The target was the bacterial bleomycin resistance protein.

Target sequence: MSESILSTAIPQLPSGDIRITAAFFADGLGFEIAAVYAEQRFLIVRRGGAEVHFWQTDTAEDARHYGAASSCYIRVRGIDLLHAEFLRRGVQCRQAPLTQPWGMREMQVDDPYGNAIRFGEDPG

Starting nanobody, numbered sequentially rather than by an antibody scheme: QVQLQESGGGLVQAGGSLRLSCAVSGITISSYSMYWYRQAPGKQRELVAIILGGGMPLYADSAKGRFTISRDNTKNTVYLQMDNLKPEDTAVYYCNANIRGRRYWGQGTQVTVSS

Here is the predicted structure of the unmutated complex.
Amino acid sequence: MSESILSTAIPQLPSGDIRITAAFFADGLGFEIAAVYAEQRFLIVRRGGAEVHFWQTDTAEDARHYGAASSCYIRVRGIDLLHAEFLRRGVQCRQAPLTQPWGMREMQVDDPYGNAIRFGEDPG
Amino acid sequence: QVQLQESGGGLVQAGGSLRLSCAVSGITISSYSMYWYRQAPGKQRELVAIILGGGMPLYADSAKGRFTISRDNTKNTVYLQMDNLKPEDTAVYYCNANIRGRRYWGQGTQVTVSS
């Protein structure tokens, strides 16, 4: 053993109630609920290669405060299909897919506590 | 227009049971999460249970083991079966949905549990 090897970073975002966050990610964004740790007030959701963790704040107000400055970025293939799926599931994007000046096609969804969940695709 | 209409509240003795219903009109709920909240006098509104579009329930600690949330998509209706009721369960119970960024609430149904 001669070196440490890092792997994929995992976002850890605030939630005011991990059960509400779980419902949004599952029904709204099509994630699987991988684990609900009620005593630790912690949630893990997954979809494909994407994994996001949530820690529960003392109050919903705190979660909205922290969430307003919190974000994660998820790479995706098929971003326009994903956007159509979100609309069918009843979720509104803050920004529909748009190709940015730097070449990435991106969209954003806000979760119940204001966390910016961004999706990006390299159109190739 | 989306409307949520609760029913089934009332007065019941401790240890008794009630079944609340939330009939939804204006949208098909089969793919949406549906929520029950309650608000006791002098307290903040608190989550009781969630049922996902696929039927998976999620419960607040106060509800586990005593309450059962369910849905009947053919009737566009969500239920809350409340067993072994306690005076602490006395509250107005609200049905709720969050659809396309809008929160919809019913008018609430009173549940009163006497000792």
């Amino acid at each position: 053993m001669s070196e440490s090897i890092l792997s994929t970073a995992i976002p850890q975002l605030p939630s005011g109630d991990i059960r509400i966050t779980a419902a949004f990610f599952a029904d709204g964004l099509g994630f699987e609920i991988a684990a609900v740790y009620a005593e630790q007030r912690f949630l893990i959701v997954r979809r494909g290669g994407a994994e996001v963790h949530f820690w529960q704040t003392d109050t919903a107000e705190d979660a909205r405060h922290y969430g307003a400055a919190s974000s994660c970025y998820i790479r995706v293939r098929g971003i326009d299909l994903l956007h159509a799926e979100f609309l069918r599931r009843g979720v509104q994007c803050r920004q529909a897919p748009l190709t940015q000046p730097w070449g990435m096609r991106e969209m954003q969804v806000d979760d119940p506590y204001g966390n910016a969940i961004r999706f990006g695709e390299d159109p190739g | 227009q989306v409307q949520l209409q609760e029913s089934g509240g009332g007065l019941v003795q401790a240890g008794g049971s009630l079944r609340l219903s939330c009939a939804v009109s204006g949208i098909t709920i089969s793919s949406y999460s549906m929520y029950w909240y309650r608000q006791a006098p002098g307290k903040q509104r608190e989550l009781v249970a969630i049922i996902l579009g696929g039927g998976m329930p999620l419960y607040a600690d106060s509800a586990k083991g005593r309450f059962t949330i369910s849905r009947d998509n053919t009737k566009n209706t969500v239920y809350l079966q409340m067993d072994n009721l306690k005076p602490e369960d006395t509250a107005v119970y609200y049905c709720n949905a969050n659809i396309r960024g809008r929160r919809y609430w019913g008018q609430g149904t009173q549940v009163t549990v006497s000792s």

All structures and binding outcomes described here came from computation, not from measurement.

The first mutant carried Gly54Gln, and the starting nanobody, its parent, was predicted to remain the better binder. Gly54, in CDR2, had made no persistent contact with the target, and the mutant could not be placed reliably, so contacts did not explain the loss. Glycine allows backbone angles that other residues resist, and the loop may have needed that freedom.

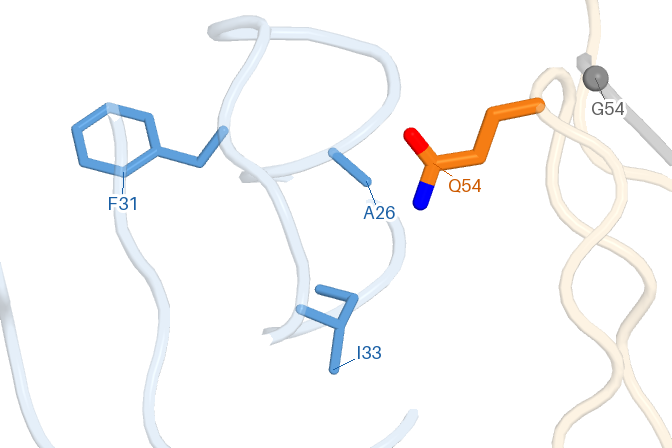
Gly54Gln with target Ala26, Phe31 and Ile33; in the close-ups the old side chain is gray, the new one orange and the target's residues blue. Dashes in these pictures mark polar contacts in a single prediction; the text goes by what most predictions agree on, which may be fewer bonds.

For this binder, Ile50Leu was predicted to hinder binding. In the parent, Ile50 of CDR2 lay against Arg19, Ile20 and Ala23 on a target helix, whereas the mutant had no dependable binding geometry. Leucine is as large as isoleucine and similarly hydrophobic, but branches one carbon farther out, which suggested that the fit depended on shape.

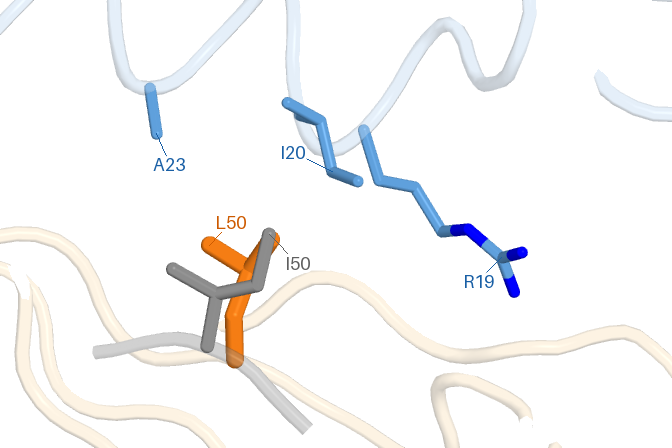
Ile50Leu with target Arg19, Ile20 and Ala23.

Relative to the parent, Leu58Ile weakened the predicted association with the target. Leu58, also in CDR2, had rested on target Arg19, whose long side chain offers nonpolar surface as well as charge. The mutant's position on the target was uncertain. Moving the branch closer to the backbone may have spoiled the fit against the arginine.

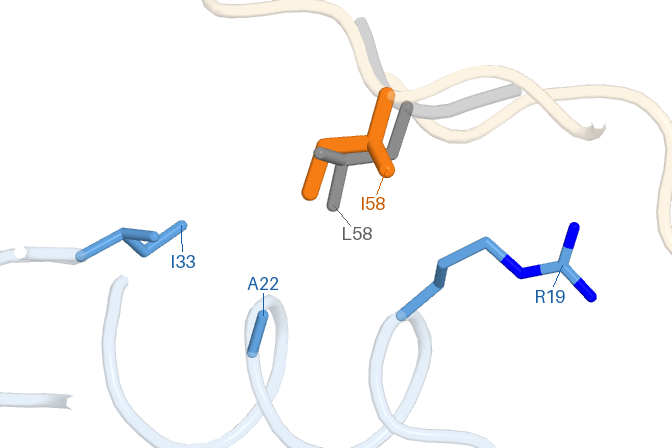
Leu58Ile with target Arg19, Ala22 and Ile33.

The Leu52Trp mutant was set against the parent, and its computed binding was inferior. Leu52 of CDR2 had covered target Ala23 and Asp27, and no convincing complex emerged with tryptophan. A small residue such as alanine lets a partner approach a helix closely, and a rigid indole ring probably needed more room than this approach left.

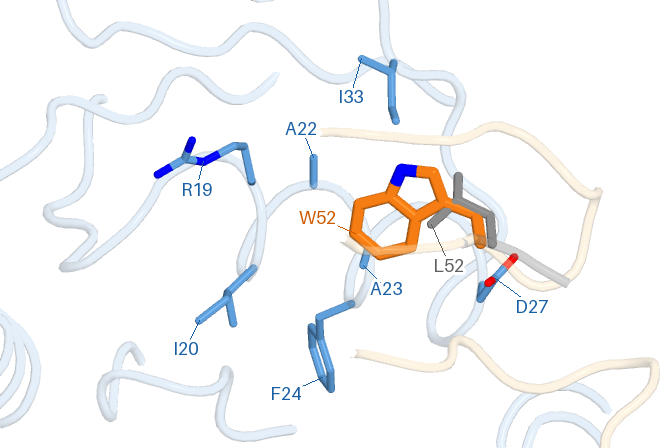
Leu52Trp, superimposed on the parent's pose, with target Arg19, Ile20, Ala22, Ala23, Phe24, Asp27 and Ile33.

Swapping in Ser31Trp left the nanobody a weaker binder in the prediction. Ser31, in CDR1, had only grazed target Asp27. A larger side chain at the rim of an interface can sometimes reach new surface, but this mutant yielded no reliable arrangement with the target. The loss of so marginal a contact did not account for the result.

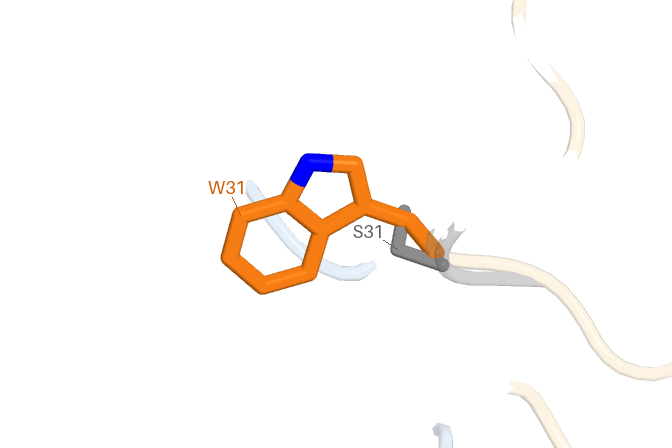
Ser31Trp, with no target residue near enough to be drawn.

With Tyr32Arg in place, the parent was expected to be the better binder. Tyr32 of CDR1 had brushed Asp27, Arg88, Arg89 and Gly90 of the target; where the arginine would sit could not be established. Although it might have paired with Asp27, it also brought positive charge toward the target's arginines. Repulsion and the loss of the aromatic ring were both plausible causes.

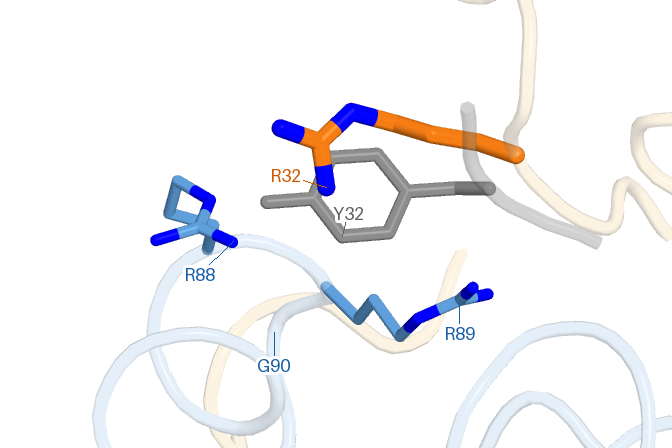
Tyr32Arg with target Arg88, Arg89 and Gly90.

The mutation Ile50Trp hindered binding in the model. The packing of Ile50 against target Arg19, Ile20 and Ala23 again gave way to an ill-defined complex. Since neither an isomer nor a much larger aromatic residue had served here, hydrophobicity alone seemed insufficient, and the site appeared to suit the compact, beta-branched shape of isoleucine.

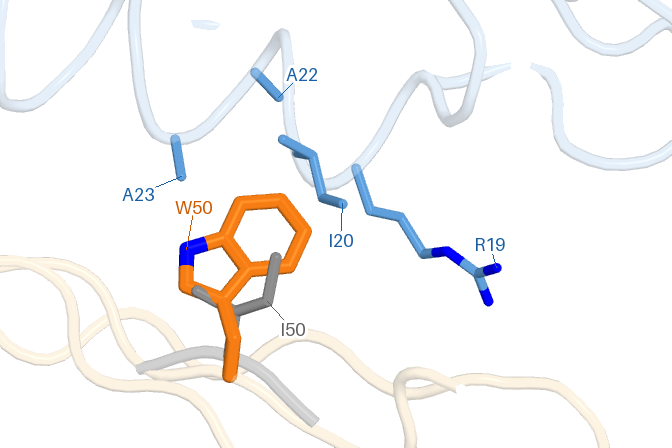
Ile50Trp, overlaid on the parent's pose, with target Arg19, Ile20, Ala22 and Ala23.

Compared with the parent, Gly53His weakened the modelled association. The backbone of Gly53, in CDR2, had formed a hydrogen bond to target Asp27. Histidine retains the backbone group needed for that bond, yet the mutant could not be positioned with confidence. Its ring may have been too bulky for a place so close to the aspartate.

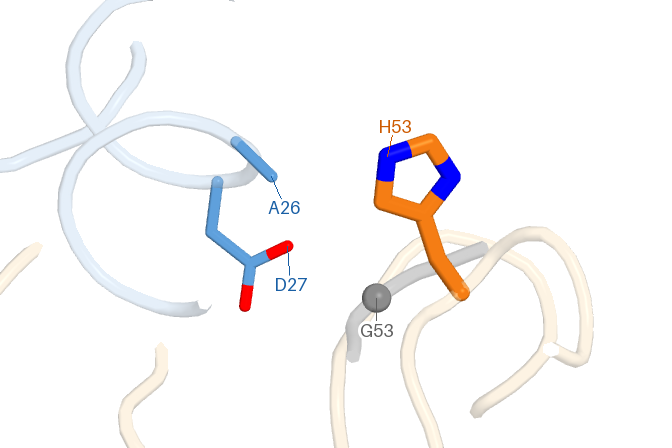
Gly53His with target Ala26 and Asp27.

When the Ile99Tyr mutant was set against the parent, its predicted binding was superior. Ile99, in CDR3, had made only glancing contact with target Gly90, whereas the tyrosine packed against it. Glycine leaves its backbone exposed, and a flat aromatic ring is well suited to covering such a surface. Elsewhere, the nanobody's Tyr32 gained a hydrogen bond to the backbone of target Arg88, so some of the benefit may have been indirect. This mutant became the parent.

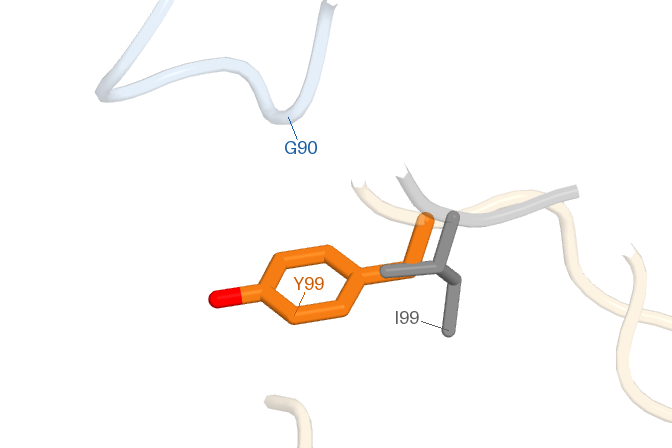
Ile99Tyr with target Gly90.

Introducing Ser33Pro gave a binder computed to be weaker than the new parent. Ser33 of CDR1 had hydrogen-bonded to target Asp27 through both its backbone and its side chain. Proline packed against Ala23 and Asp27 instead, but it has neither an amide hydrogen nor a hydroxyl to donate. The added packing apparently did not repay the loss of hydrogen bonding to the carboxylate.

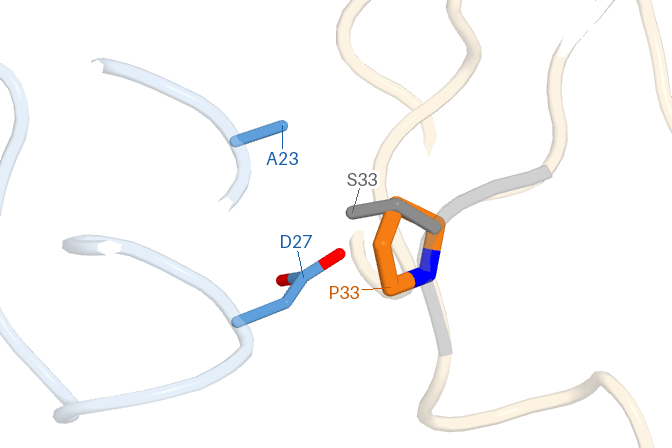
Ser33Pro with target Ala23 and Asp27.

Once Gly53Ser was introduced, the parent was predicted to be outperformed by a wide margin. Serine kept the backbone hydrogen bond that glycine had made to target Asp27 and added a side-chain bond to the same residue. Its hydroxyl was presumably small enough to fit where histidine had not, and well placed to donate to the acid. The bond from the nanobody's Tyr32 to target Arg88 disappeared, suggesting that it was dispensable. The mutant, carrying both Gly53Ser and Ile99Tyr, became the parent.

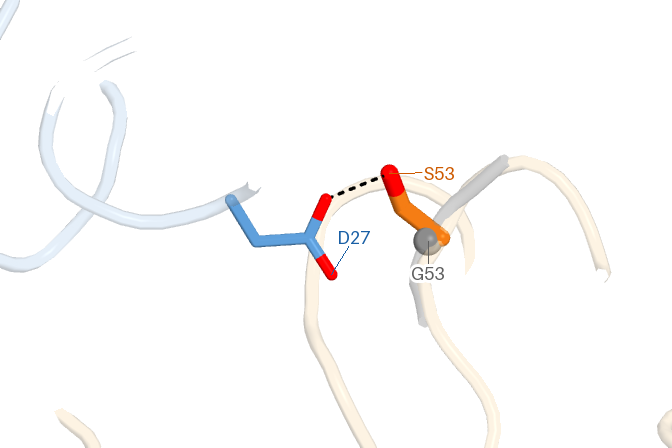
Gly53Ser with target Asp27.

In this background, Ser53Arg was predicted to hinder binding. The backbone bond to target Asp27 survived, but the arginine side chain merely packed against the aspartate where serine had hydrogen-bonded to it. It also placed a positive charge near target Arg89, and the nanobody's Arg100 no longer packed on Gly90. A basic residue might seem a natural partner for an acid, but this one was probably too long and reached a neighbor of like charge.

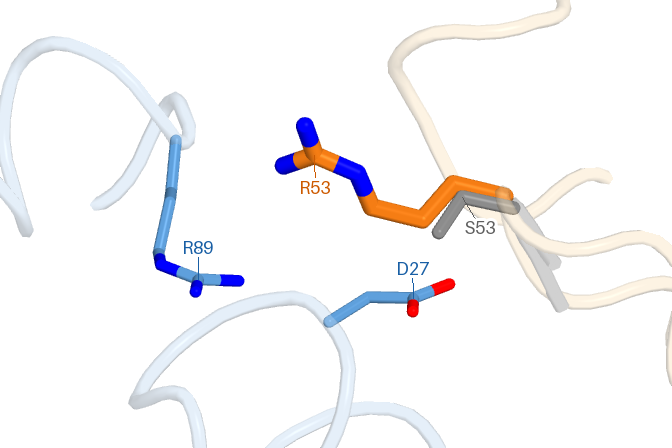
Ser53Arg with target Asp27 and Arg89.

Relative to the parent, Tyr35Leu greatly weakened the computed association. Tyr35, at the end of CDR1, had only just reached target Ala23, and leucine made no lasting contact at all. The nanobody's framework residue Leu47 also lost its packing on target Arg19. So large a penalty for so light a direct contact suggested that the tyrosine helped to support the surrounding binding surface.

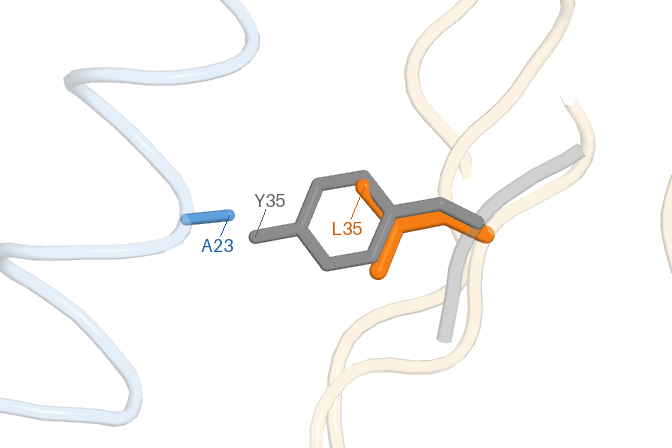
Tyr35Leu with target Ala23.

The Leu58Glu mutant was compared with the parent, and its predicted binding was far inferior. Leu58 had packed on target Arg19, and although glutamate could in principle form a salt bridge there, no trustworthy complex was obtained. Together with the isoleucine mutant, this suggested that the position needed a nonpolar side chain of leucine's shape, for which an opposite charge was no substitute.

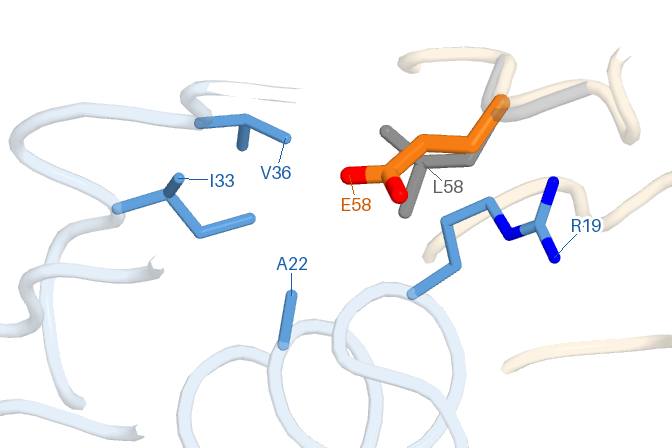
Leu58Glu, superimposed on the parent's pose, with target Arg19, Ala22, Ile33 and Val36.

Swapping in Tyr59Glu left the nanobody a much weaker binder in the model. Tyr59 of CDR2 had hydrogen-bonded to target Arg19 through its backbone, and the mutant's binding mode was unresolved. Glutamate has the same backbone, so that contact did not directly explain the result. The tyrosine ring may have helped to hold this stretch of the nanobody in place.

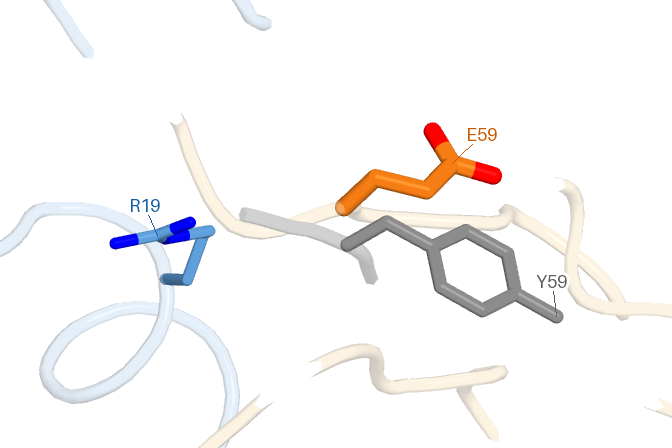
Tyr59Glu with target Arg19.

With Ser33His, the parent was expected to remain by far the better binder. The backbone and hydroxyl of Ser33 had both engaged target Asp27, whereas the mutant settled into no credible complex. Histidine can donate hydrogen bonds, but its ring was probably too large to do so from a position this close to the target helix.

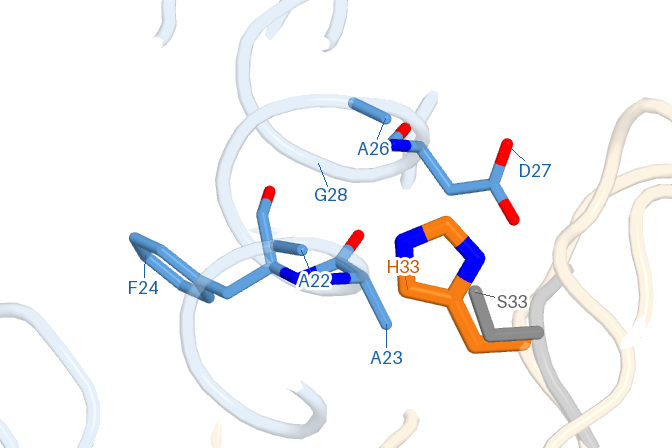
Ser33His, overlaid on the parent's pose, with target Ala22, Ala23, Phe24, Ala26, Asp27 and Gly28.

For this binder, Ser33Asn was predicted to hinder binding severely. Asparagine is polar and only modestly larger than serine, yet the hydrogen-bonded arrangement with target Asp27 gave way to an uncertain placement. Taken with proline and histidine, it suggested that position 33 required both a donor and the short reach of serine.

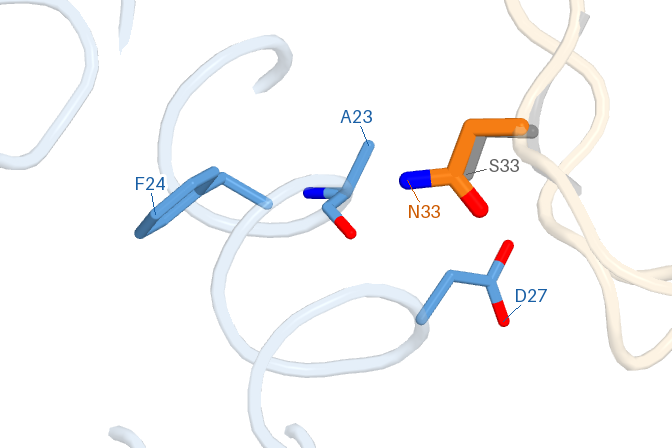
Ser33Asn, superimposed on the parent's pose, with target Ala23, Phe24 and Asp27.

The best design overall carried Gly53Ser and Ile99Tyr. It was predicted to bind far better than the starting nanobody, although confidence in its modelled interface was only moderate.

Final nanobody sequence: QVQLQESGGGLVQAGGSLRLSCAVSGITISSYSMYWYRQAPGKQRELVAIILSGGMPLYADSAKGRFTISRDNTKNTVYLQMDNLKPEDTAVYYCNANYRGRRYWGQGTQVTVSS

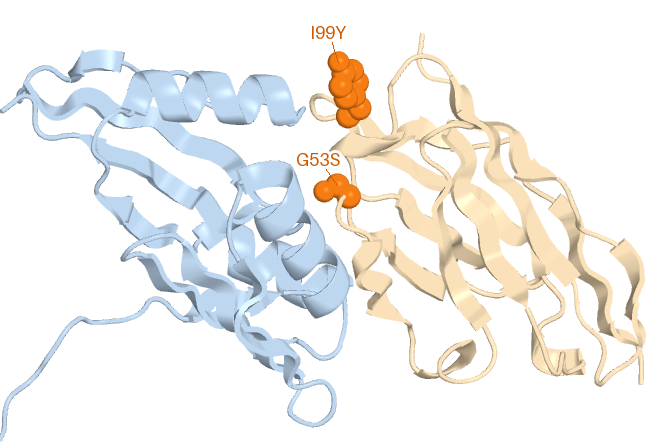
The whole final complex, with the target pale blue, the nanobody pale orange and the side chains that differ from the start as orange spheres.

At target Asp27, the predictions favored small hydrogen-bond donors. Serines at nanobody positions 33 and 53 each engaged the acid through backbone and side chain, and every larger replacement fared worse than serine. Along the same helix, at Arg19, Ile20 and Ala23, they favored closely fitted aliphatic residues: Ile50, Leu52 and Leu58, joined by framework Leu47. The backbone of Tyr59 bonded to Arg19, and both Tyr59 and Tyr35 were best retained, perhaps as structural supports, as was Gly54.

Around target Arg89 and Gly90, the predictions favored aromatic packing, with Tyr32 on the arginine and Tyr99 on the glycine, while Arg100 packed on Gly90 and bonded to it backbone to backbone. They disfavored tryptophan at positions 31, 50 and 52, altered branching at 50 and 58, glutamate at 58 and 59, and new positive charge near Arg89. In the models, this target rewarded fitted nonpolar surfaces and short, well-placed donors more than added bulk or complementary charge.